Student: The target is an acid phosphatase from Strongyloididae: MIKLFILLFIYLSPFTNGQDTLVGVQALWRHGDRPPEVIFDYDPHKNDWPVPLGELSPRGMRQHYDLGKRLFERYAIQHKFINPNYTVSEIHVRSTSVNRALASAYSNLAGMFSKSSNTYPNDGGDWPKNWTPIPVHTEKQSTDYLLNSNYECPRLQQLSTERLNTKQFLLFEESLSNLFKYLTLNSGVNVTGYKVLKKLYGTIHLEKTYYNYSQPSWLTSDIFYQMETVVNTSINYSYGCAGFGLPEDTELISLKQGHLVWKMIDNMKQMKDNKNIEKYIAYSAHDTTLMAFANVLGAKVSIMGKGLIDYAATFLLELWKTSSGEYYLELLYANNAYGEFKPVTYLINGCKNKVQCSIEDFEEGTKKYLLHHPENYCAAK

The starting design is a 63-residue minibinder: MTNEEILERLEKQVDAIMKGEDDDDDLFDMDPEELIEFLDLALQNLALGELVDEMEAERRERR

Predicted starting complex, target first:
């Protein structure tokens, strides 16, 4: 009798989080699909792009529109957290000043509030169907400490350059000299090292994977695999992660994206304390931003894998409150506009082996990287 | 170092790891999975050398 009731209670009492309240959301996404930023001289597809190089494509606009509709479904419909009609006090959107990031934010918000009513003119005049203009805030690239992982900072530039000039990395590049020559001869671009190879790989990967363009005969599956392996081996090291037998560069990781994580923690504290802050904050940025952010969390490889990330990849940092008044966070990651939002909280520093990750756990786990005023640490040494 | 010298030292280091030995003359203090990946790249780079030399020679002849 008692054992049966205890067993039934255990199997029938699983979901106490149904009483939990969503308190705040911070979204961080990569811009949508774009043509390459760099073309190579012998590329048969160099003139096949639907928009100017580096600008958000119609596919990229669609990706973010569709992602925005999914964010509406999650936060307006499923969780009833935000008003289905755009409400200025609930929503703050911050983008880099790069056109494709701004255009992605506008496309996302158009999707997210595509069903908003009474938030645009209804005076009988012409208007884009169901479009609500929503402010997107930005900062110039040189001082965008929040979203530009390569802002103007002599110390940041010094550390980034020194990382790629270590004896160990230079020996690695020297071991690839024939690959670099092969790529130079066939692409018409002077492939002098990892940095140029990475740009070439980015263009080829885009052509092959997203546009399904035919590949020239010199670009065999073996060559593509070698280029991909070089990028996967090098990218996280170049951001300051341990690699090539060298320890992490904590200062480099901190300077690249420590300020964003500091700001997200500060925002959660304000959301917890019910201060005058928007409930939903979106950050429209780049692959460099998201990868550097994941490095501050100590979890880039475990969340994203070794290599580059996809267009419209998205983090959702959610602040929740239990019925007993305790606050915890969840971090979700989708690898693109259509990918599942998977819980990744258990992978990040300060949250491993925790049933619930508090703001304090998260702050302690990221503490060595956090920067309130990164501009104060920019003097070259 | 030459590509051949780098490859020889990488092969020696990987072989020592596979036998459970520790070699003082490690070129890289990397974890074994990363080191094997590096060795694979170095082998493929060496294999490209003859092709690259032929391609460069052929282009000089046309000019």
């Amino acid at each position: 009798m008692i054992k049966l009731f205890i067993l039934l209670f255990i199997y029938l009492s699983p979901f106490t989080n149904g009483q939990d309240t969503l308190v705040g959301v911070q979204a961080l996404w990569r811009h949508g699909d774009r043509p390459p930023e760099v073309i190579f001289d012998y590329d048969p597809h160099k003139n096949d792009w639907p928009v100017p190089l580096g600008e958000l494509s119609p596919r990229g606009m669609r990706q973010h529109y569709d992602l925005g509709k999914r964010l509406f479904e999650r936060y307006a419909i499923q969780h009833k957290f935000i008003n289905p009609n755009y409400t200025v006090s609930e929503i703050h959107v911050r983008s880099t000043s790069v056109n494709r990031a701004l255009a992605s934010a506008y496309s996302n918000l158009a999707g997210m509030f595509s069903k908003s009513s009474n938030t645009y003119p209804n005076d009988g005049g012409d208007w884009p169907k169901n479009w609500t203009p929503i402010p997107v805030h930005t900062e110039k690239q040189s001082t965008d400490y929040l979203l530009n992982s390569n802002y103007e900072c002599p110390r940041l530039q010094q550390l980034s350059t020194e990382r790629l000039n270590t004896k160990q990395f230079l020996l690695f590049e020297e071991s690839l000299s024939n690959l670099f020559k092969y790529l130079t001869l066939n692409s018409g671009v002077n492939v002098t090292g990892y940095k140029v190879l990475k740009k070439l790989y980015g263009t080829i990967h885009l052509e092959k994977t997203y546009y399904n363009y035919s590949q020239p005969s010199w670009l065999t599956s073996d060559i593509f695999y070698q280029m991909e392996t070089v990028v996967n081996t090098s990218i996280n090291y170049s951001y300051g992660c341990a690699g090539f037998g060298l320890p992490e560069d904590t200062e480099l990781i901190s300077l690249k994206q420590g300020h964003l994580v500091w700001k997200m923690i500060d925002n959660m504290k304000q959301m917890k304390d019910n201060k005058n802050i928007e409930k939903y904050i979106a950050y429209s940025a780049h692959d460099t931003t998201l990868m550097a952010f994941a490095n501050v969390l100590g979890a880039k490889v475990s969340i994203m894998g070794k290599g580059l990330i996809d267009y419209a990849a998205t983090f959702l940092l959610e602040l929740w409150k239990t019925s007993s008044g305790e606050y915890y966070l969840e971090l979700l990651y989708a690898n693109n506009a259509y990918g599942e939002f998977k819980p990744v909280t258990y992978l990040i520093n300060g949250c491993k082996n925790k049933v619930q990750c508090s703001i304090e756990d998260f702050e302690e786990g990221t503490k060595k990287y956090l920067l309130h005023h990164p501009e104060n640490y920019c003097a070259a040494k | 170092m030459t590509n051949e010298e780098i490859l020889e030292r990488l092969e020696k280091q990987v072989d020592a790891i596979m036998k459970g030995e520790d070699d003082d003359d490690d070129l890289f203090d990397m974890d074994p999975e990363e080191l094997i990946e590096f060795l694979d790249l170095a082998l493929q780079n060496l294999a490209l050398g003859e092709l690259v030399d032929e391609m460069e020679a052929e282009r000089r002849e046309r000019r």

Where do they meet?

Tutor: Mainly along target helices spanning K167 to N186 and I223 to T233, plus the loop around F244. The binder's second helix supplies most contacts. All structures and outcomes here are computed predictions, with no experimental confirmation.

Student: What happens with binder replacements F to W at position 28, M to I at 30, E to Y at 37 and N to H at 45?

Tutor: F28 touches target Q168, and M30 touches F244. E37 meets T229 and T233 and pairs with K306, while N45 hydrogen-bonds to the target backbone at S175 and S177 to L179. Predicted binding is greatly reduced, and no reliable pose emerges. Histidine may fit that backbone poorly, but any of the replacements could be responsible.

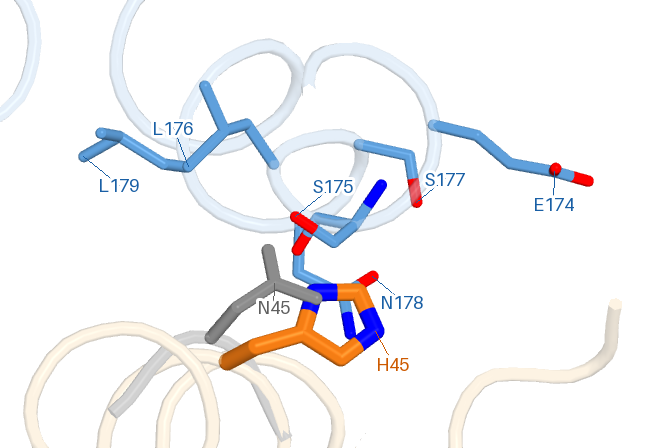
N to H at position 45 near target E174 to L179, with the old side chain gray, the new orange and target residues blue. In every panel, a dashed line is a polar contact in that particular model; the text counts only contacts that most of the models share.

Student: And D to A at position 29, Q to M at 44, N to R at 45 and M to L at 55?

Tutor: D29 grazes target G245, Q44 hydrogen-bonds to Q226, N45 holds the backbone, and M55 lies against Y182 and L185. Again predicted binding is sharply reduced, without a trustworthy pose. Both variants enlarge position 45, suggesting that space there is tight.

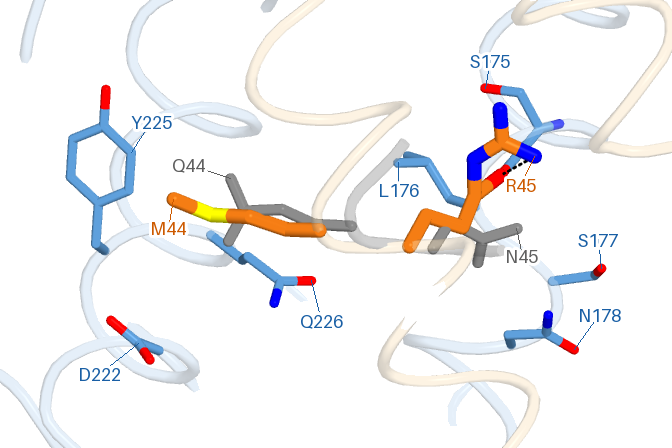
N to R at position 45 and Q to M at 44, with target S175 to N178 and Q226.

Student: How about N to P at position 3 and P to L at 32?

Tutor: N3 hydrogen-bonds to target S177, and P32 has no lasting contact. Predicted binding is improved, making this the running best. P3 rests against E174, while L32 stays off the target. Proline may steady the first helix's opening turn, though its effect is not isolated.

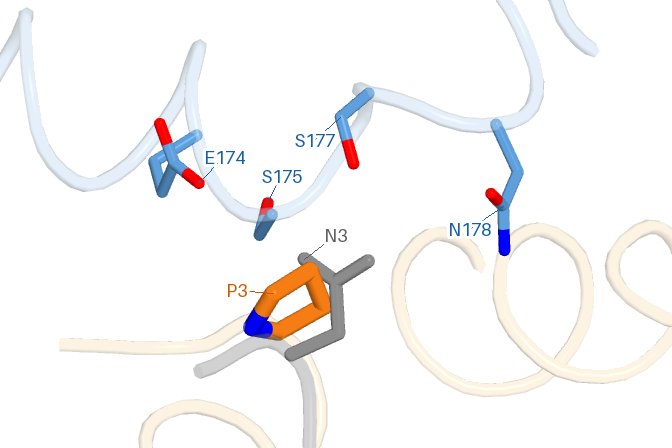
N to P at position 3 beside target E174, S175, S177 and N178.

Student: What of M to L at position 30, E to K at 37, G to Y at 49 and E to K at 56?

Tutor: M30 touches target F244, E37 pairs with K306, G49 skims N178, and E56 touches L185. This variant's predicted binding is much reduced. Y49 reaches N178, but L30 only brushes F244, and the new lysines sit near target K306 and K181. Charge repulsion is a plausible cause.

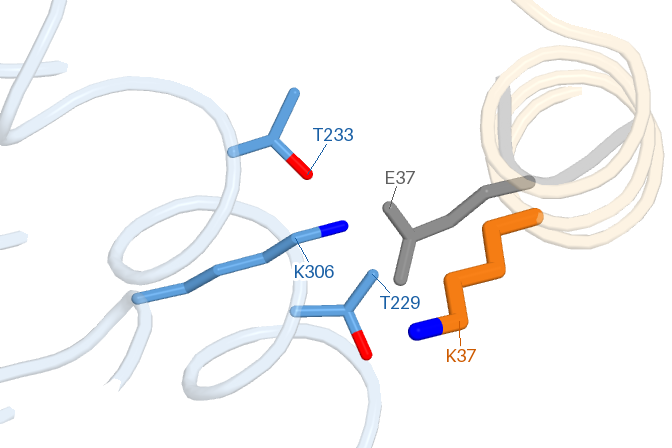
E to K at position 37 with target T229, T233 and K306.

Student: And I to Q at position 36, F to M at 38, L to K at 43 and L to Y at 46?

Tutor: F38 contacts target F172 and S175, L46 grazes N178, and the others make no steady contact. With predicted binding improved, this becomes the running best. M38 spans F172 and F244, although Q44 loses its hydrogen bond. Flexible methionine may suit those aromatic rings, and polar Q36 and K43 may suit positions away from the target.

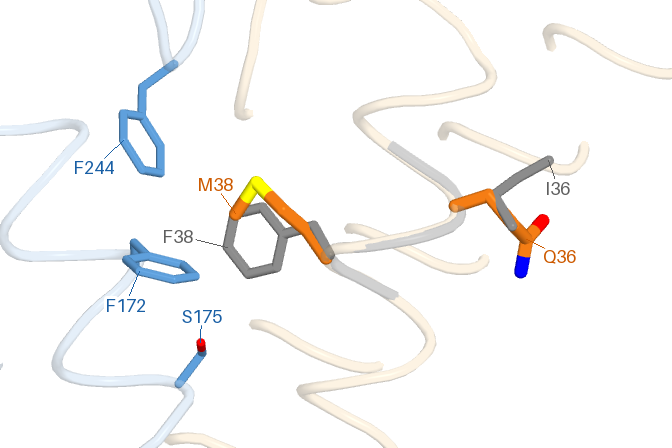
F to M at position 38 and I to Q at 36, with target F172, S175 and F244.

Student: What about M to G at position 1 and F to M at 28?

Tutor: M1 lies on target L171, and F28 on Q168. Predicted binding is reduced. G1 makes a backbone hydrogen bond to E174, but M28 finds no steady partner, and L171 loses both M1 and I6. Uncovering that leucine probably costs more than the bond returns.

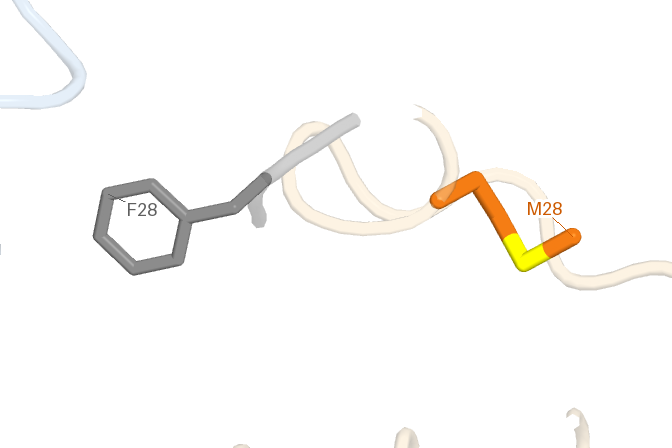
F to M at position 28, with the old binder laid onto the new pose and no target residue close enough to draw.

Student: Suppose we take I to K at position 6, L to I at 41, Q to T at 44 and R to M at 59?

Tutor: I6 covers target L171, E174 and S175, while L41 nestles among F172, Q226, T229 and V230. Q44 touches Q226, and R59 touches L185. The result is heavily reduced predicted binding. K6 forms a salt bridge with E174 but leaves L171, I41 misses Q226 and V230, and M59 scarcely reaches L185. Lost packing likely outweighs the new charge pair.

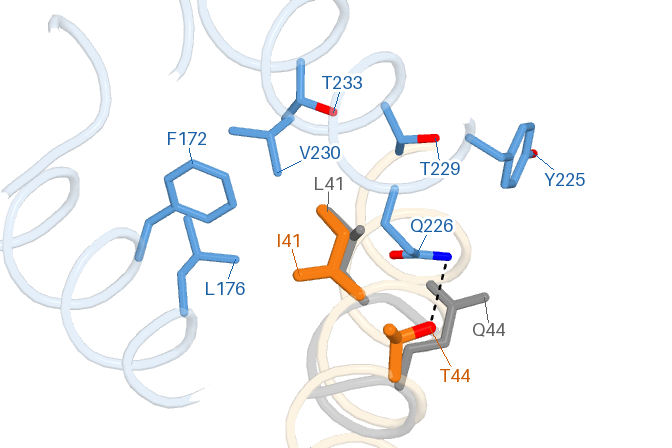
L to I at position 41 and Q to T at 44, with target F172, Q226, T229 and V230.

Student: And D to Y at position 29, M to F at 30, V to M at 52 and R to M at 59?

Tutor: D29 brushes target G245, M30 touches F244, V52 sits among N178, K181 and Y182, and R59 touches L185. Predicted binding is reduced by a wide margin. F30 trades F244 for G245, M52 loses K181, and M59 leaves L185. Several loosened contacts may add up.

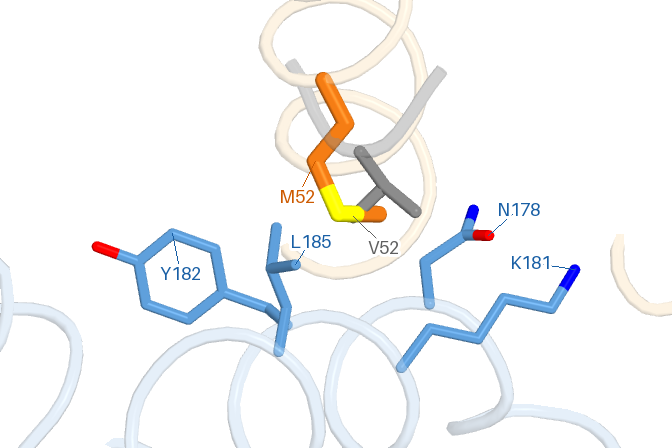
V to M at position 52 with target N178, K181, Y182 and L185.

Student: How do P to T at position 3, M to Q at 38, A to E at 42 and E to R at 56 fare?

Tutor: P3 touches target E174, M38 spans F172 and F244, A42 skims S175, and E56 touches L185. Predicted binding is strongly reduced. E42 hydrogen-bonds to S175, but N45 loses part of its hold, T3 makes only glancing contacts, and Q38 loses F244. R56 sits near K181, so repulsion may contribute again.

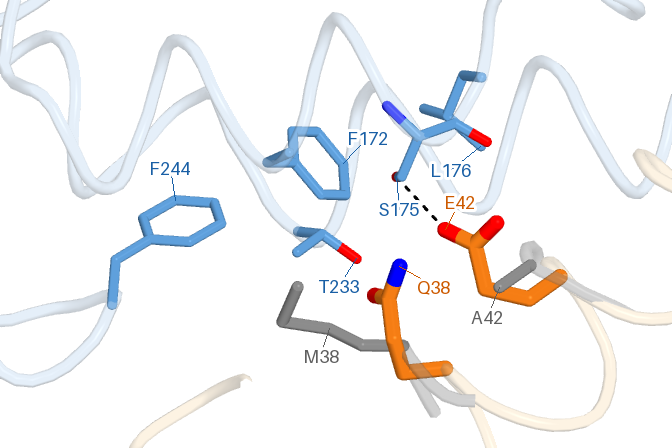
M to Q at position 38 and A to E at 42, with target F172, S175 and F244.

Student: What about F to W at position 28, Q to I at 44, Y to R at 46 and L to F at 48?

Tutor: F28 touches target Q168, Q44 touches Q226, and Y46 grazes N178. L48 fits among N178, L179, Y182 and I223. Here predicted binding is reduced. Yet W28 adds L171, F244 and a hydrogen bond to the Q168 backbone, and F48 adds Q226. L41 loses Q226, perhaps through crowding, but the contacts do not clearly explain the result.

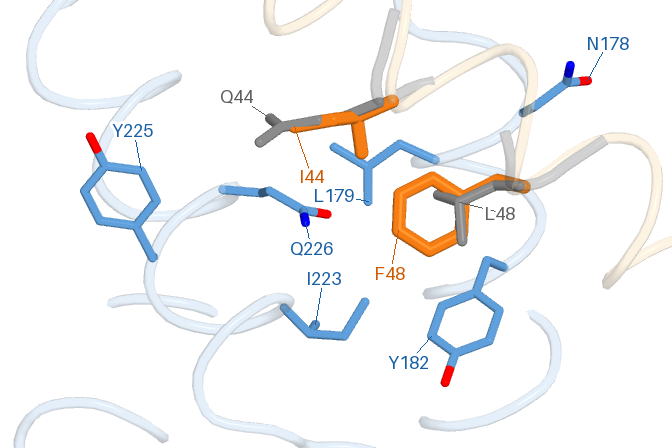
L to F at position 48 and Q to I at 44, with target L179, Y182, I223 and Q226.

Student: And D to A at position 23, D to P at 31, E to V at 37 and L to Q at 51?

Tutor: Neither aspartate has a steady contact. E37 meets target T229, T233 and K306, and L51 touches Y182. Predicted binding is improved, giving a new running best. V37 only brushes the threonines, so the salt bridge appears dispensable, and Q51 keeps Y182. Binder L27 gains K167, and E34 hydrogen-bonds to the F244 backbone. A23 and P31 remain off the target but might help settle the binder's loop.

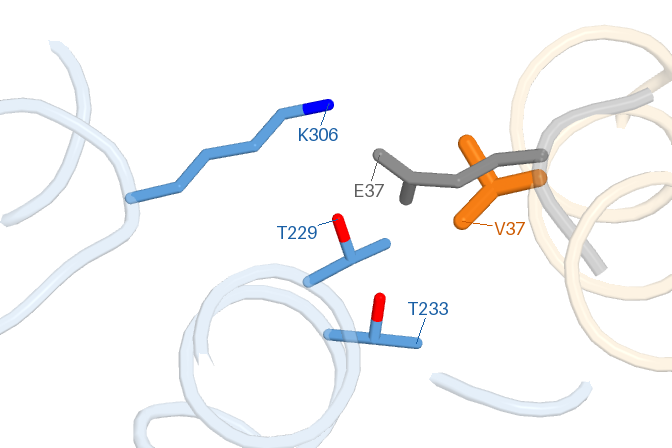
E to V at position 37 with target T229, T233 and K306.

Student: What follows from P to S at position 3, L to N at 27, V to T at 37 and N to D at 45?

Tutor: P3 now only skims target E174, S175 and S177. L27 touches K167 and L171, V37 brushes the threonines, and N45 holds the backbone. Predicted binding is essentially unchanged, so the running best stays. S3 hydrogen-bonds to S177, and N27 to K167. D45 keeps backbone bonds to N178 and L179 while losing those to S175 and S177. Being asparagine's size, aspartate may fit where histidine and arginine seemingly do not.

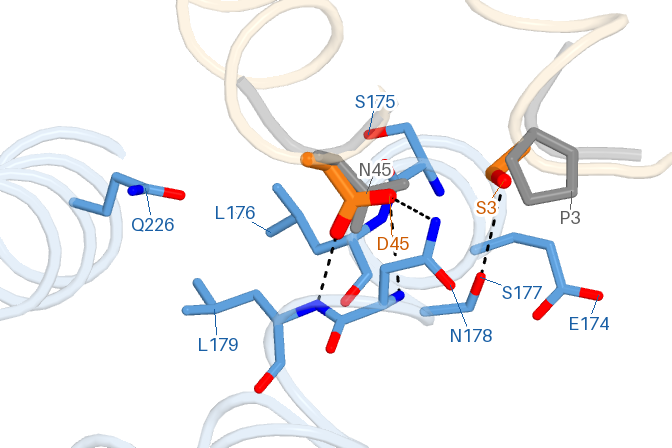
N to D at position 45 and P to S at 3, with target E174 to L179.

Student: And Q to A at position 44 with R to A at 63?

Tutor: Q44 touches target Q226, while R63 has no lasting partner. This leaves predicted binding about unchanged, and neither replacement is kept. A44 still touches Q226, suggesting that a long side chain is unnecessary there.

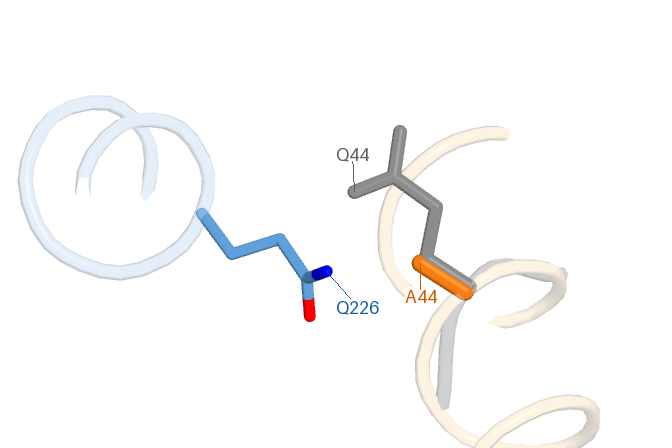
Q to A at position 44 beside target Q226.

Student: How about M to F at position 1, D to Y at 29, L to I at 41 and M to I at 55?

Tutor: M1 touches target L171, D29 grazes G245, L41 fills its pocket, and M55 meets Y182 and L185. Predicted binding is reduced. F1, Y29 and I55 keep those contacts, but I41 again misses Q226 and V230. Isoleucine branches nearer the backbone and probably reaches less deeply, though this replacement never appears alone.

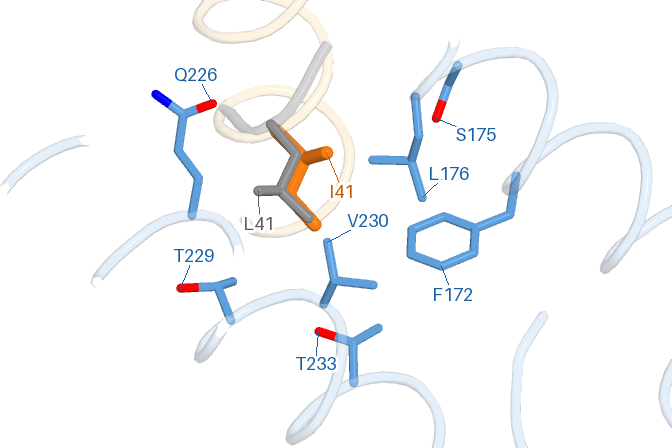
L to I at position 41 with target F172, Q226, T229 and V230.

Student: Which design is best overall?

Tutor: The variant that introduced A23, P31, V37 and Q51, carrying forward P3, L32, Q36, M38, K43 and Y46. Its modelled interface is confident, and predicted binding is greatly improved over the start: MTPEEILERLEKQVDAIMKGEDADDDLFDMPLEELQVMLDLAKQNYALGEQVDEMEAERRERR

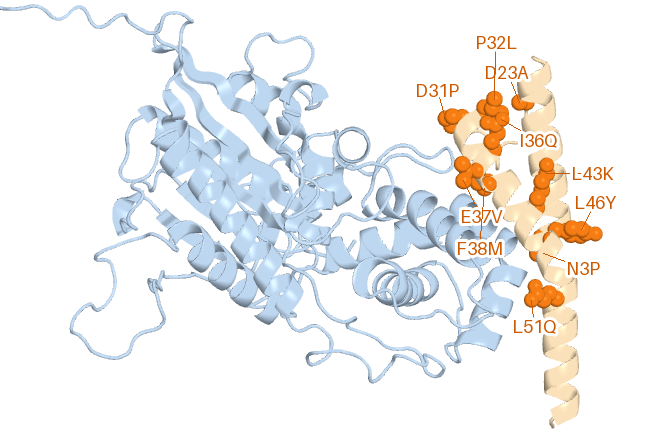
The final complex, with the target pale blue, the binder pale orange and side chains differing from the start as orange spheres.

Student: So what does this target want from a binder?

Tutor: The predictions favor a helix with a compact hydrogen-bonding residue at position 45, asparagine or perhaps aspartate, against the target backbone around N178. Nonpolar side chains flank it: M38 across F172 and F244, L41 reaching V230, L48 against L179 and I223, and V52 and M55 along Y182. Binder M1, I6 and L27 cover L171, M30 meets F244, and R59 meets L185. Position 44 tolerates alanine, and 37 needs no salt bridge.

They disfavor bulk at 45, isoleucine at 41, methionine at 59, positive charges at 37 or 56 near the target's lysines, and trading nonpolar packing for isolated polar bonds. Since the replacements came in groups, each preference remains an inference.